The target was a DUF2630 family protein from Actinomycetes, possibly a single domain of it. Its binding site lay on helices, where alanines and other aliphatic residues were interspersed with charged side chains. The binder was a 125-residue nanobody, numbered here sequentially rather than by an antibody scheme.

Target sequence: MYAGRRSDPGRHEHLTVLLDEVHSARARLESARHDKRLAEQQALRQALLDALDAYADALAAAGVPLPHRLRSEIDLYRGLRGRG

Starting design: EVQLVESGGGLVQPGGSLRLSCAASGFTLDAYWMSWVRQAPGKGLEWIGRILAAVATLYNPSLKSLVTISRDNSKNTLYLQMNSLRAEDTATYYCARVSGLGSGSVYGPAGLEYWGQGTTVTVSS

Structure prediction before any mutation:
Amino acid sequence: MYAGRRSDPGRHEHLTVLLDEVHSARARLESARHDKRLAEQQALRQALLDALDAYADALAAAGVPLPHRLRSEIDLYRGLRGRG
Amino acid sequence: EVQLVESGGGLVQPGGSLRLSCAASGFTLDAYWMSWVRQAPGKGLEWIGRILAAVATLYNPSLKSLVTISRDNSKNTLYLQMNSLRAEDTATYYCARVSGLGSGSVYGPAGLEYWGQGTTVTVSS
């Protein structure tokens, strides 16, 4: 159950956590390019897309425009979903 | 096949502590977001928290001071440490794999796609 408004996580803390997740997901996918099985690479791509989607939604909720480069990255990984 | 098995539940006295385990098979935990949720008898589902793939943890603000989520990648096992237990913490506790969060909040039970069978915690004198 969510607590009341005064006990909600701060917006800055929420955004910082999600941006850190995006950075970590990118690094993990990059390091796995040569070492992991295809199925694990697909899971890492989905994890990056989930992090990007969550961060983008958090920016929208804060009234902050999504940077063009992140939008392009989201579009890239959505285009790769399902390819293998 | 994907399988999640919770364990570590049981009877505990008020003020006590427990650590629950969630053993995963068929996938590697560190590639997915994982959540703990619970359901008290006759009540709805309550989200406890989530561990992100990069190990950051997000918690239900009402429970943040009482719980800690962690994982051990070498054992492919997720943990929930609970402290200062009270009667209202009596519930069946589930771990769940998360994917496809979509427009759901990261503070909540969005995106739960596989569930364990649950482990029951009873807090009673």

All structures and outcomes were computed, so statements about binding describe the predicted quality of an interface and were not tested by experiment.

In the starting model, Asp30 of CDR1 formed a salt bridge and a backbone hydrogen bond with target Arg28. Binder Trp33 hydrogen-bonded to target Glu21 and lay against Glu21, Asp50, Ala51 and Ala54 of the target. CDR2 gathered around the same glutamate, while CDR3 reached target His14, Leu18, Asp50 and Ala54. Each variant was made from the running best, initially this design, and compared with it. All changes were in the binder.

Val106Arg, in CDR3, was evaluated and predicted to bind more weakly than the running best. The valine had rested against target Leu18, whereas the arginine variant could not be placed reliably. A long, charged side chain probably suited this hydrophobic spot poorly, and valine was kept.

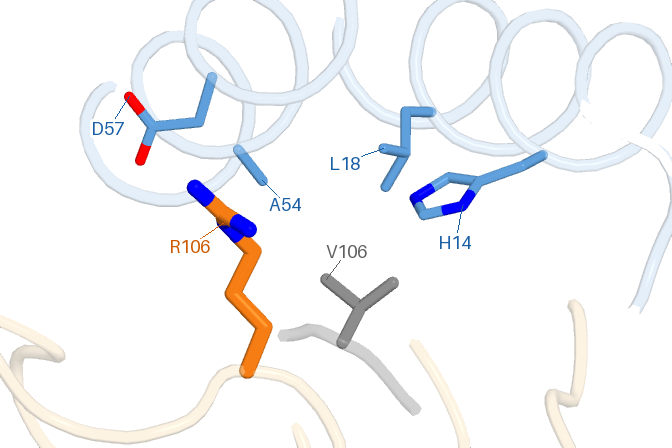
Val106Arg is laid onto the earlier design's pose near target His14, Leu18, Ala54 and Asp57, with the old side chain gray, the new one orange and target residues blue. Each close-up shows one of several predicted models, with close polar atoms joined by dashes; the description keeps to bonds found in a majority of the models.

The Leu52Gln variant, in CDR2, was expected to bind less strongly and was set aside. Leucine had lain against target Glu21, and with glutamine no dependable binding arrangement emerged. Glutamate has a nonpolar stem beneath its charge, which may favor a hydrocarbon neighbor over an amide.

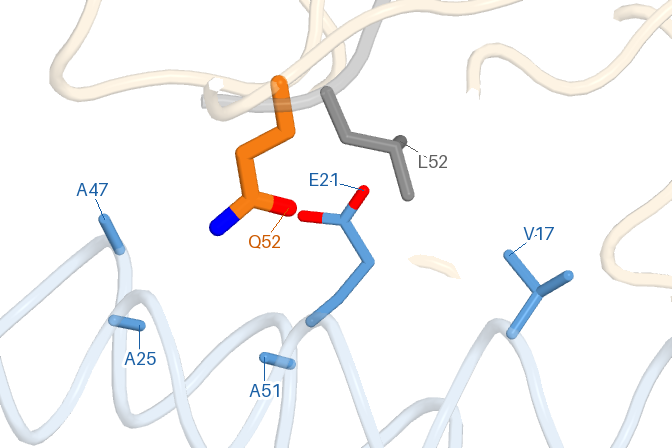
Leu52Gln is shown with target Val17, Glu21 and Ala25.

Ala31Leu, in CDR1, made the modelled binder stick to the target more tightly. Alanine had only grazed target Arg28, Ala43 and Ala47, while leucine settled against Ala43. An unfavorable approach between framework Arg71 and target Arg28 also disappeared. The longer side chain plausibly filled space that alanine could not, and it was carried forward.

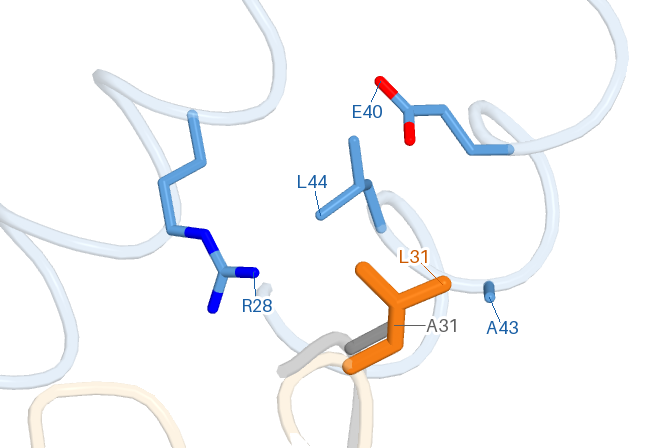
Ala31Leu is shown with target Arg28, Glu40, Ala43 and Leu44.

Evaluation of Val55Gly, in CDR2, predicted stronger binding than for the running best. Neither residue touched the target consistently, but binder Leu31 now met target Glu40, and binder Tyr32 met target Ala43. The benefit was presumably indirect, perhaps because glycine allowed backbone conformations that valine restricted. This variant became the running best.

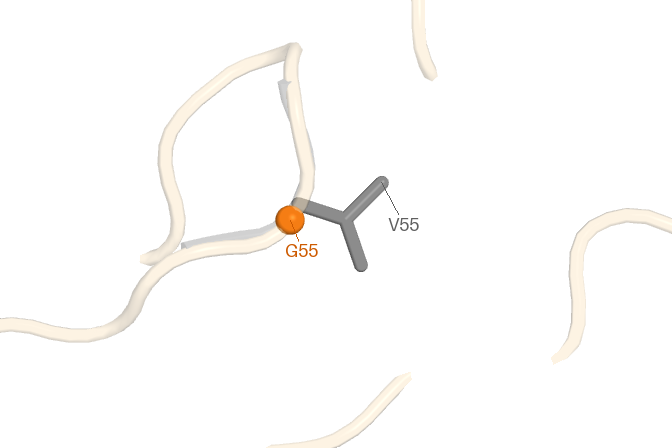
Val55Gly is shown with no target residue close enough to be drawn.

The Leu31Tyr variant was predicted to bind about as strongly as the running best. Tyrosine preserved leucine's contact with target Glu40 and also reached target Leu44. The position appeared to accept either bulky side chain, with no evident return on the extra surface, so leucine stayed.

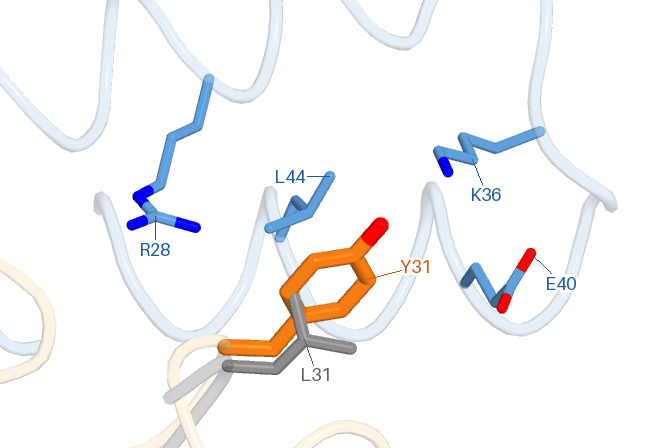
Leu31Tyr is shown with target Arg28, Lys36, Glu40 and Leu44.

Together, Tyr32Ala, Ala53Tyr and Gly100Ala made the predicted hold on the target far weaker. Binder Tyr32 had leaned on target Ala43, and the backbones of binder Ala53 and Gly100 had hydrogen-bonded to target Glu21 and Asp50, respectively. The variant yielded no trustworthy complex and was dropped. Removing one ring while adding bulk at close backbone contacts may have spoiled the fit, but no single change could be blamed.

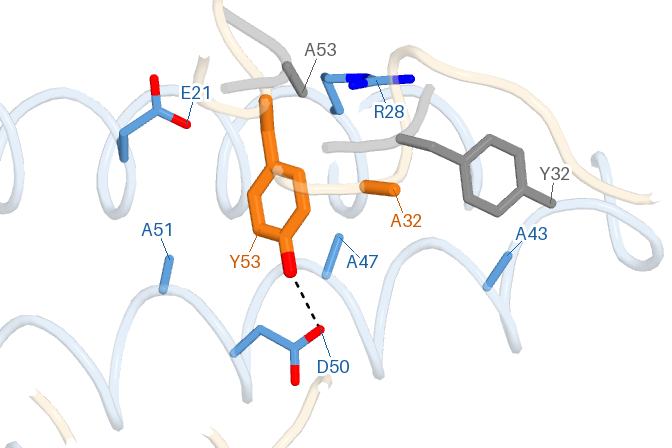
Ala53Tyr and Tyr32Ala are shown with target Glu21, Arg28, Ala43 and Ala47.

Tyr32Trp, in CDR1, was evaluated and gave computed binding similar to that of the running best. Tryptophan maintained the contact with target Ala43 and extended to target Gln46, while binder Leu31 regained target Ala43. Either aromatic ring seemed sufficient to cover this patch, and tyrosine was retained.

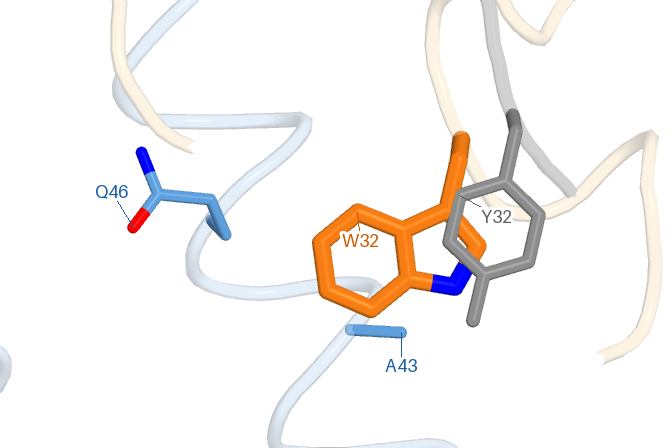
Tyr32Trp is shown with target Ala43 and Gln46.

The variant combining Tyr32Asp, Leu58Gly and Leu101Gln was expected to bind far less strongly. Binder position 32 lost target Ala43, and position 58 lost its marginal contact with target Val17 and Leu18. Binder Leu101 had covered target Asp50 and Ala54 and made a backbone hydrogen bond to that aspartate, which glutamine merely brushed. The binder shifted, separating its Leu31 from target Glu40 and loosening its Trp33 from target Glu21 and Ala51. Loss of nonpolar surface across the loops was a likely cause, although the individual effects were unresolved. None of the changes was kept.

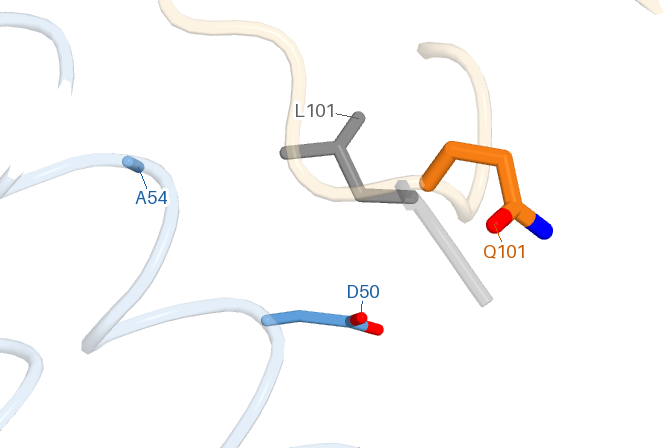
Leu101Gln is shown with target Asp50 and Ala54.

Leu52Glu, Ala53Tyr and Gly100Arg jointly made the modelled binder stick far less tightly and were discarded. The original residues had engaged target Glu21 and Asp50, but the variant had no well-defined position on the target. A glutamate beside target Glu21 could have been repelled, and the larger residues could have crowded the backbone hydrogen bonds. Ala53Tyr was shared with an earlier unfavorable combination, which cast suspicion on it without isolating its effect.

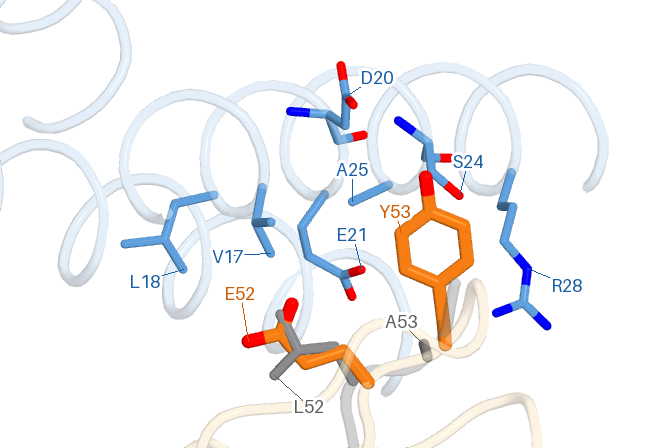
Ala53Tyr and Leu52Glu are laid onto the earlier design's pose near target Val17, Leu18, Glu21, Ser24 and Arg28.

When Leu31Asp was evaluated, predicted binding was weaker than for the running best. Leucine had lain against target Glu40, whereas aspartate only skimmed target Arg28, and binder Tyr32 came away from target Ala43. A short, acidic side chain probably lacked the reach of leucine or tyrosine and may have been repelled by target Glu40. Leucine remained.

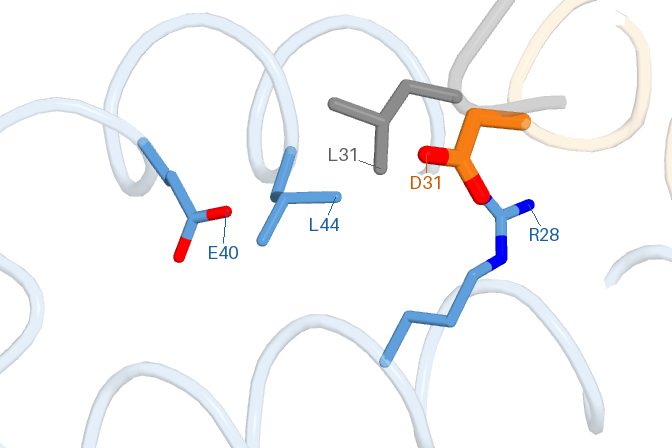
Leu31Asp is shown with target Arg28, Glu40 and Leu44.

The Ala53Asn variant, in CDR2, was expected to bind about as strongly and was not adopted. The hydrogen bond to target Glu21 survived, consistent with its coming from the binder's backbone, and binder Leu31 picked up target Ala43. A modestly larger polar side chain thus seemed to fit without adding a contact of its own.

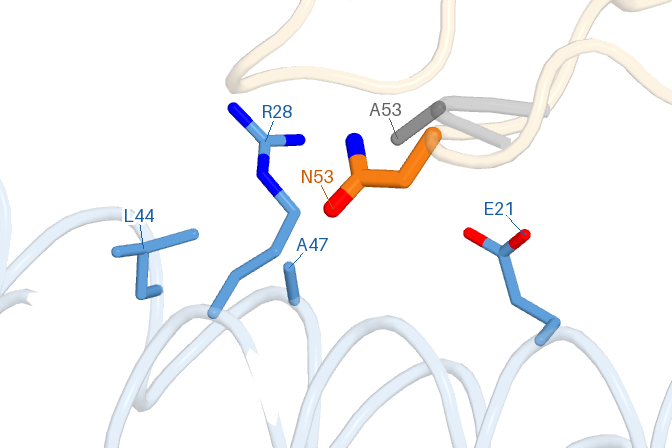
Ala53Asn is shown with target Glu21, Arg28, Leu44 and Ala47.

On its own, Tyr32Ala loosened the binder's predicted grip, so tyrosine was kept. The ring had covered target Ala43, while alanine made no lasting contact. Given that tryptophan had been tolerated, the position appeared to need a large side chain to span the gap to the helix.

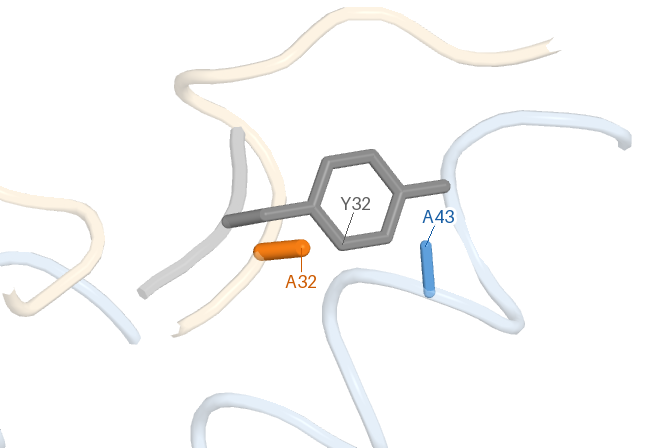
Tyr32Ala is shown with target Ala43.

Leu52Val was evaluated and computed to bind more weakly than the running best. Like leucine, valine touched target Glu21. Binder Leu58 even gained packing against target His14, binder Tyr107 a hydrogen bond to it, and binder Val106 a backbone hydrogen bond to target Asp57. The contacts therefore did not explain the result, though a shorter, β-branched residue may have filled the site less well. Leucine was retained.

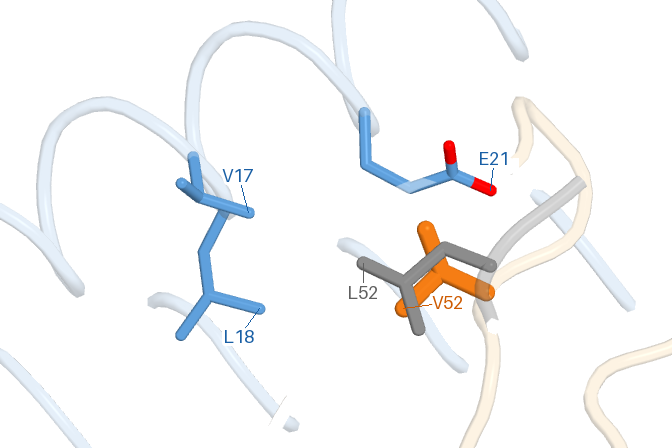
Leu52Val is shown with target Val17, Leu18 and Glu21.

The Trp33Tyr variant, in CDR1, was predicted to bind less strongly and was not pursued. Tryptophan had spanned target Glu21, Asp50 and Ala51, hydrogen-bonding to the glutamate. Tyrosine stayed against target Asp50 and bonded to the backbone of target Ala51, but no longer reached Glu21. Binder Tyr32 lost target Ala43, and binder Gly100 lost its bond to target Asp50. New contacts of binder Leu31 with target Ala43 and binder Ala53 with target Arg28 did not compensate, suggesting that the broader indole bridged the site better.

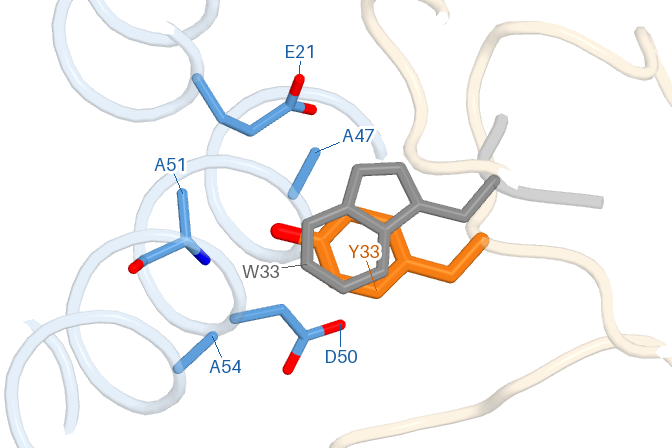
Trp33Tyr is shown with target Glu21, Asp50, Ala51 and Ala54.

Ala53Val made the modelled binder stick more tightly and entered the running best. Valine preserved the backbone hydrogen bond to target Glu21 and added packing against target Arg28, while binder Leu31 recovered target Ala43. A compact hydrophobic group may have matched the aliphatic stem of the arginine better than alanine or asparagine had.

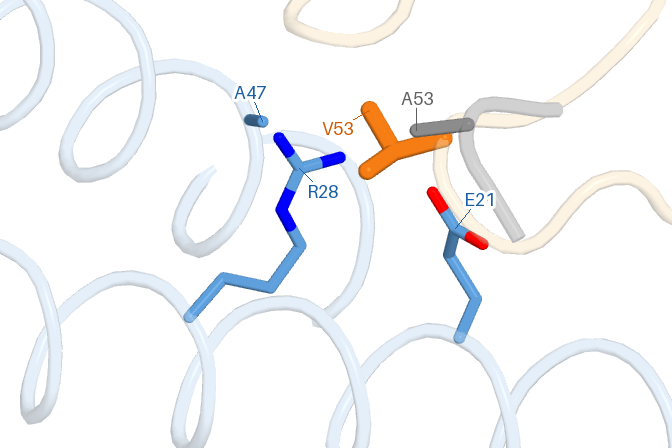
Ala53Val is shown with target Glu21, Arg28 and Ala47.

Evaluation of Tyr107Ser, in CDR3, predicted binding about equal to that of the running best. Tyrosine had both lain against target His14 and hydrogen-bonded to it, whereas serine scarcely reached it. Binder Val106 regained target Leu18, which may have offset the loss. The ring appeared dispensable, but the change offered no advantage and was not kept.

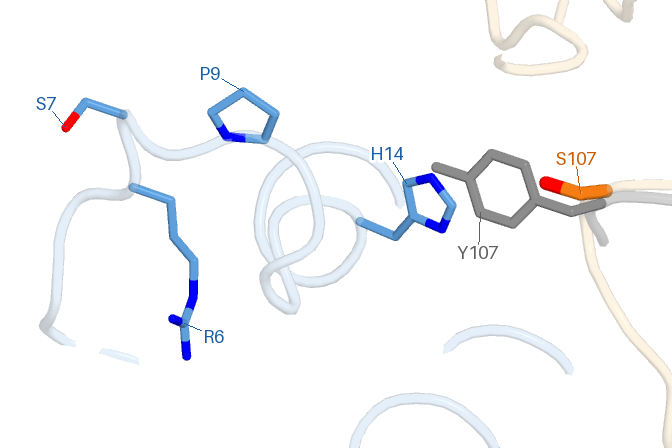
Tyr107Ser is shown with target Arg6, Ser7, Pro9 and His14.

The Gly100Asp variant, in CDR3, was expected to bind about as strongly as the running best. Glycine's backbone hydrogen bond to target Asp50 gave way to packing and a hydrogen bond with target Gln46, plus a salt bridge with target Arg81. However, the new carboxylate also sat near that of target Asp50. These gains and costs probably cancelled, and glycine stayed.

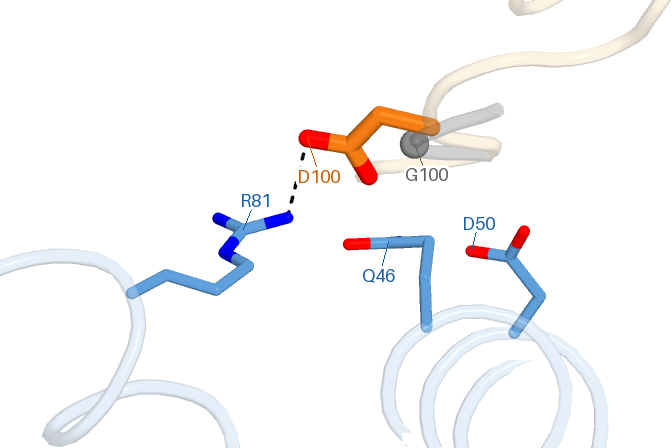
Gly100Asp is shown with target Gln46, Asp50 and Arg81.

Together, Leu52Phe, Val53Ala and Val106Tyr tightened the predicted hold on the target and were adopted. Binder Phe52 kept leucine's contact with target Glu21 and extended over target Val17 and Leu18. The restored Ala53 exchanged packing against target Arg28 for a backbone hydrogen bond to it. Where binder Val106 had rested on target Ala54, tyrosine covered His14, Leu18, Ala54 and Ala58 of the target and hydrogen-bonded to the histidine.

The binder also shifted, bringing its Trp33 onto target Ala54 and its own Ala54 onto target Ser24 and Ala25. Binder Leu31 left target Glu40, binder Tyr32 left target Ala43, and Trp33 lost its hydrogen bond to target Glu21. Broader aromatic coverage of the nonpolar surface plausibly outweighed these losses, although no change could be credited individually.

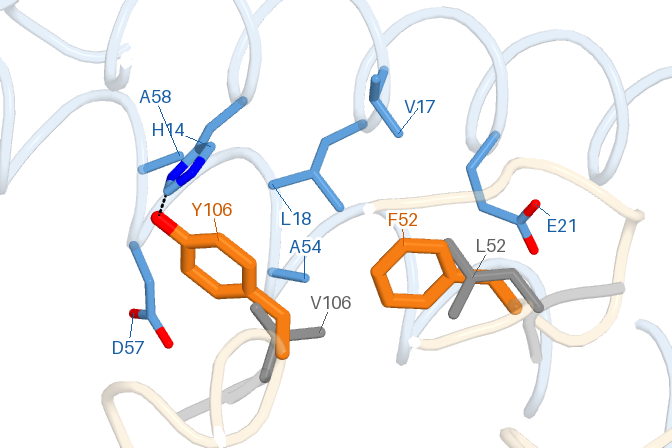
Val106Tyr and Leu52Phe are shown with target His14, Val17, Leu18, Glu21, Ala54 and Ala58.

This variant was the best overall and differed from the start by Ala31Leu, Leu52Phe, Val55Gly and Val106Tyr. Its interface was modelled with confidence, and its predicted binding was far stronger than that of the starting design.

Final design: EVQLVESGGGLVQPGGSLRLSCAASGFTLDLYWMSWVRQAPGKGLEWIGRIFAAGATLYNPSLKSLVTISRDNSKNTLYLQMNSLRAEDTATYYCARVSGLGSGSYYGPAGLEYWGQGTTVTVSS

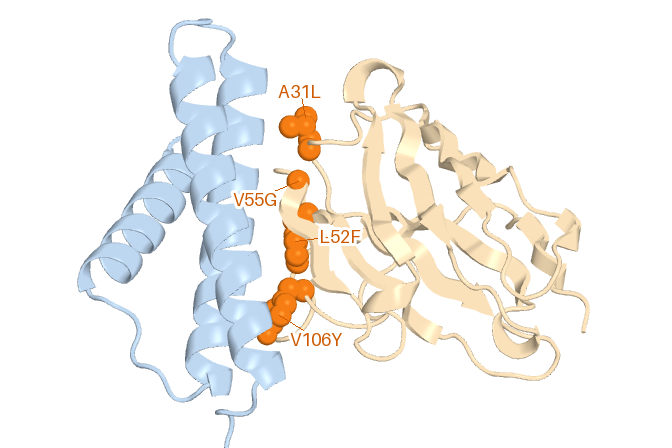
The whole final complex is shown with the target pale blue, the binder pale orange and the side chains that differ from the start as orange spheres.

Overall, the predictions favored a binder that combined polar anchors with broad nonpolar coverage of the helices. In the final model, the backbone of binder residues 53 to 56 hydrogen-bonded to target Glu21, with alanine or valine suitable at 53 and glycine preferred to valine at 55. Salt bridges joined binder Asp30 to target Arg28 and framework Lys64 to target Glu13, although neither was varied. Framework Arg71 again lay near target Arg28, an apparently tolerable repulsion.

Around these anchors, the favored binder residues were tryptophan at 33, leucine or tyrosine at 31, and an aromatic residue at 32, at least before the final shift. Position 52 suited a large hydrophobic side chain, and phenylalanine there with tyrosine at 106, tested only in combination, covered the patch around target Leu18. Binder Leu58 and Leu101 added packing, whereas position 100 tolerated aspartate and 107 tolerated serine. The predictions argued against arginine at 106, glutamine or valine at 52, aspartate at 31, alanine at 32 and tyrosine at 33, and, less certainly, against a bulky ring at 53.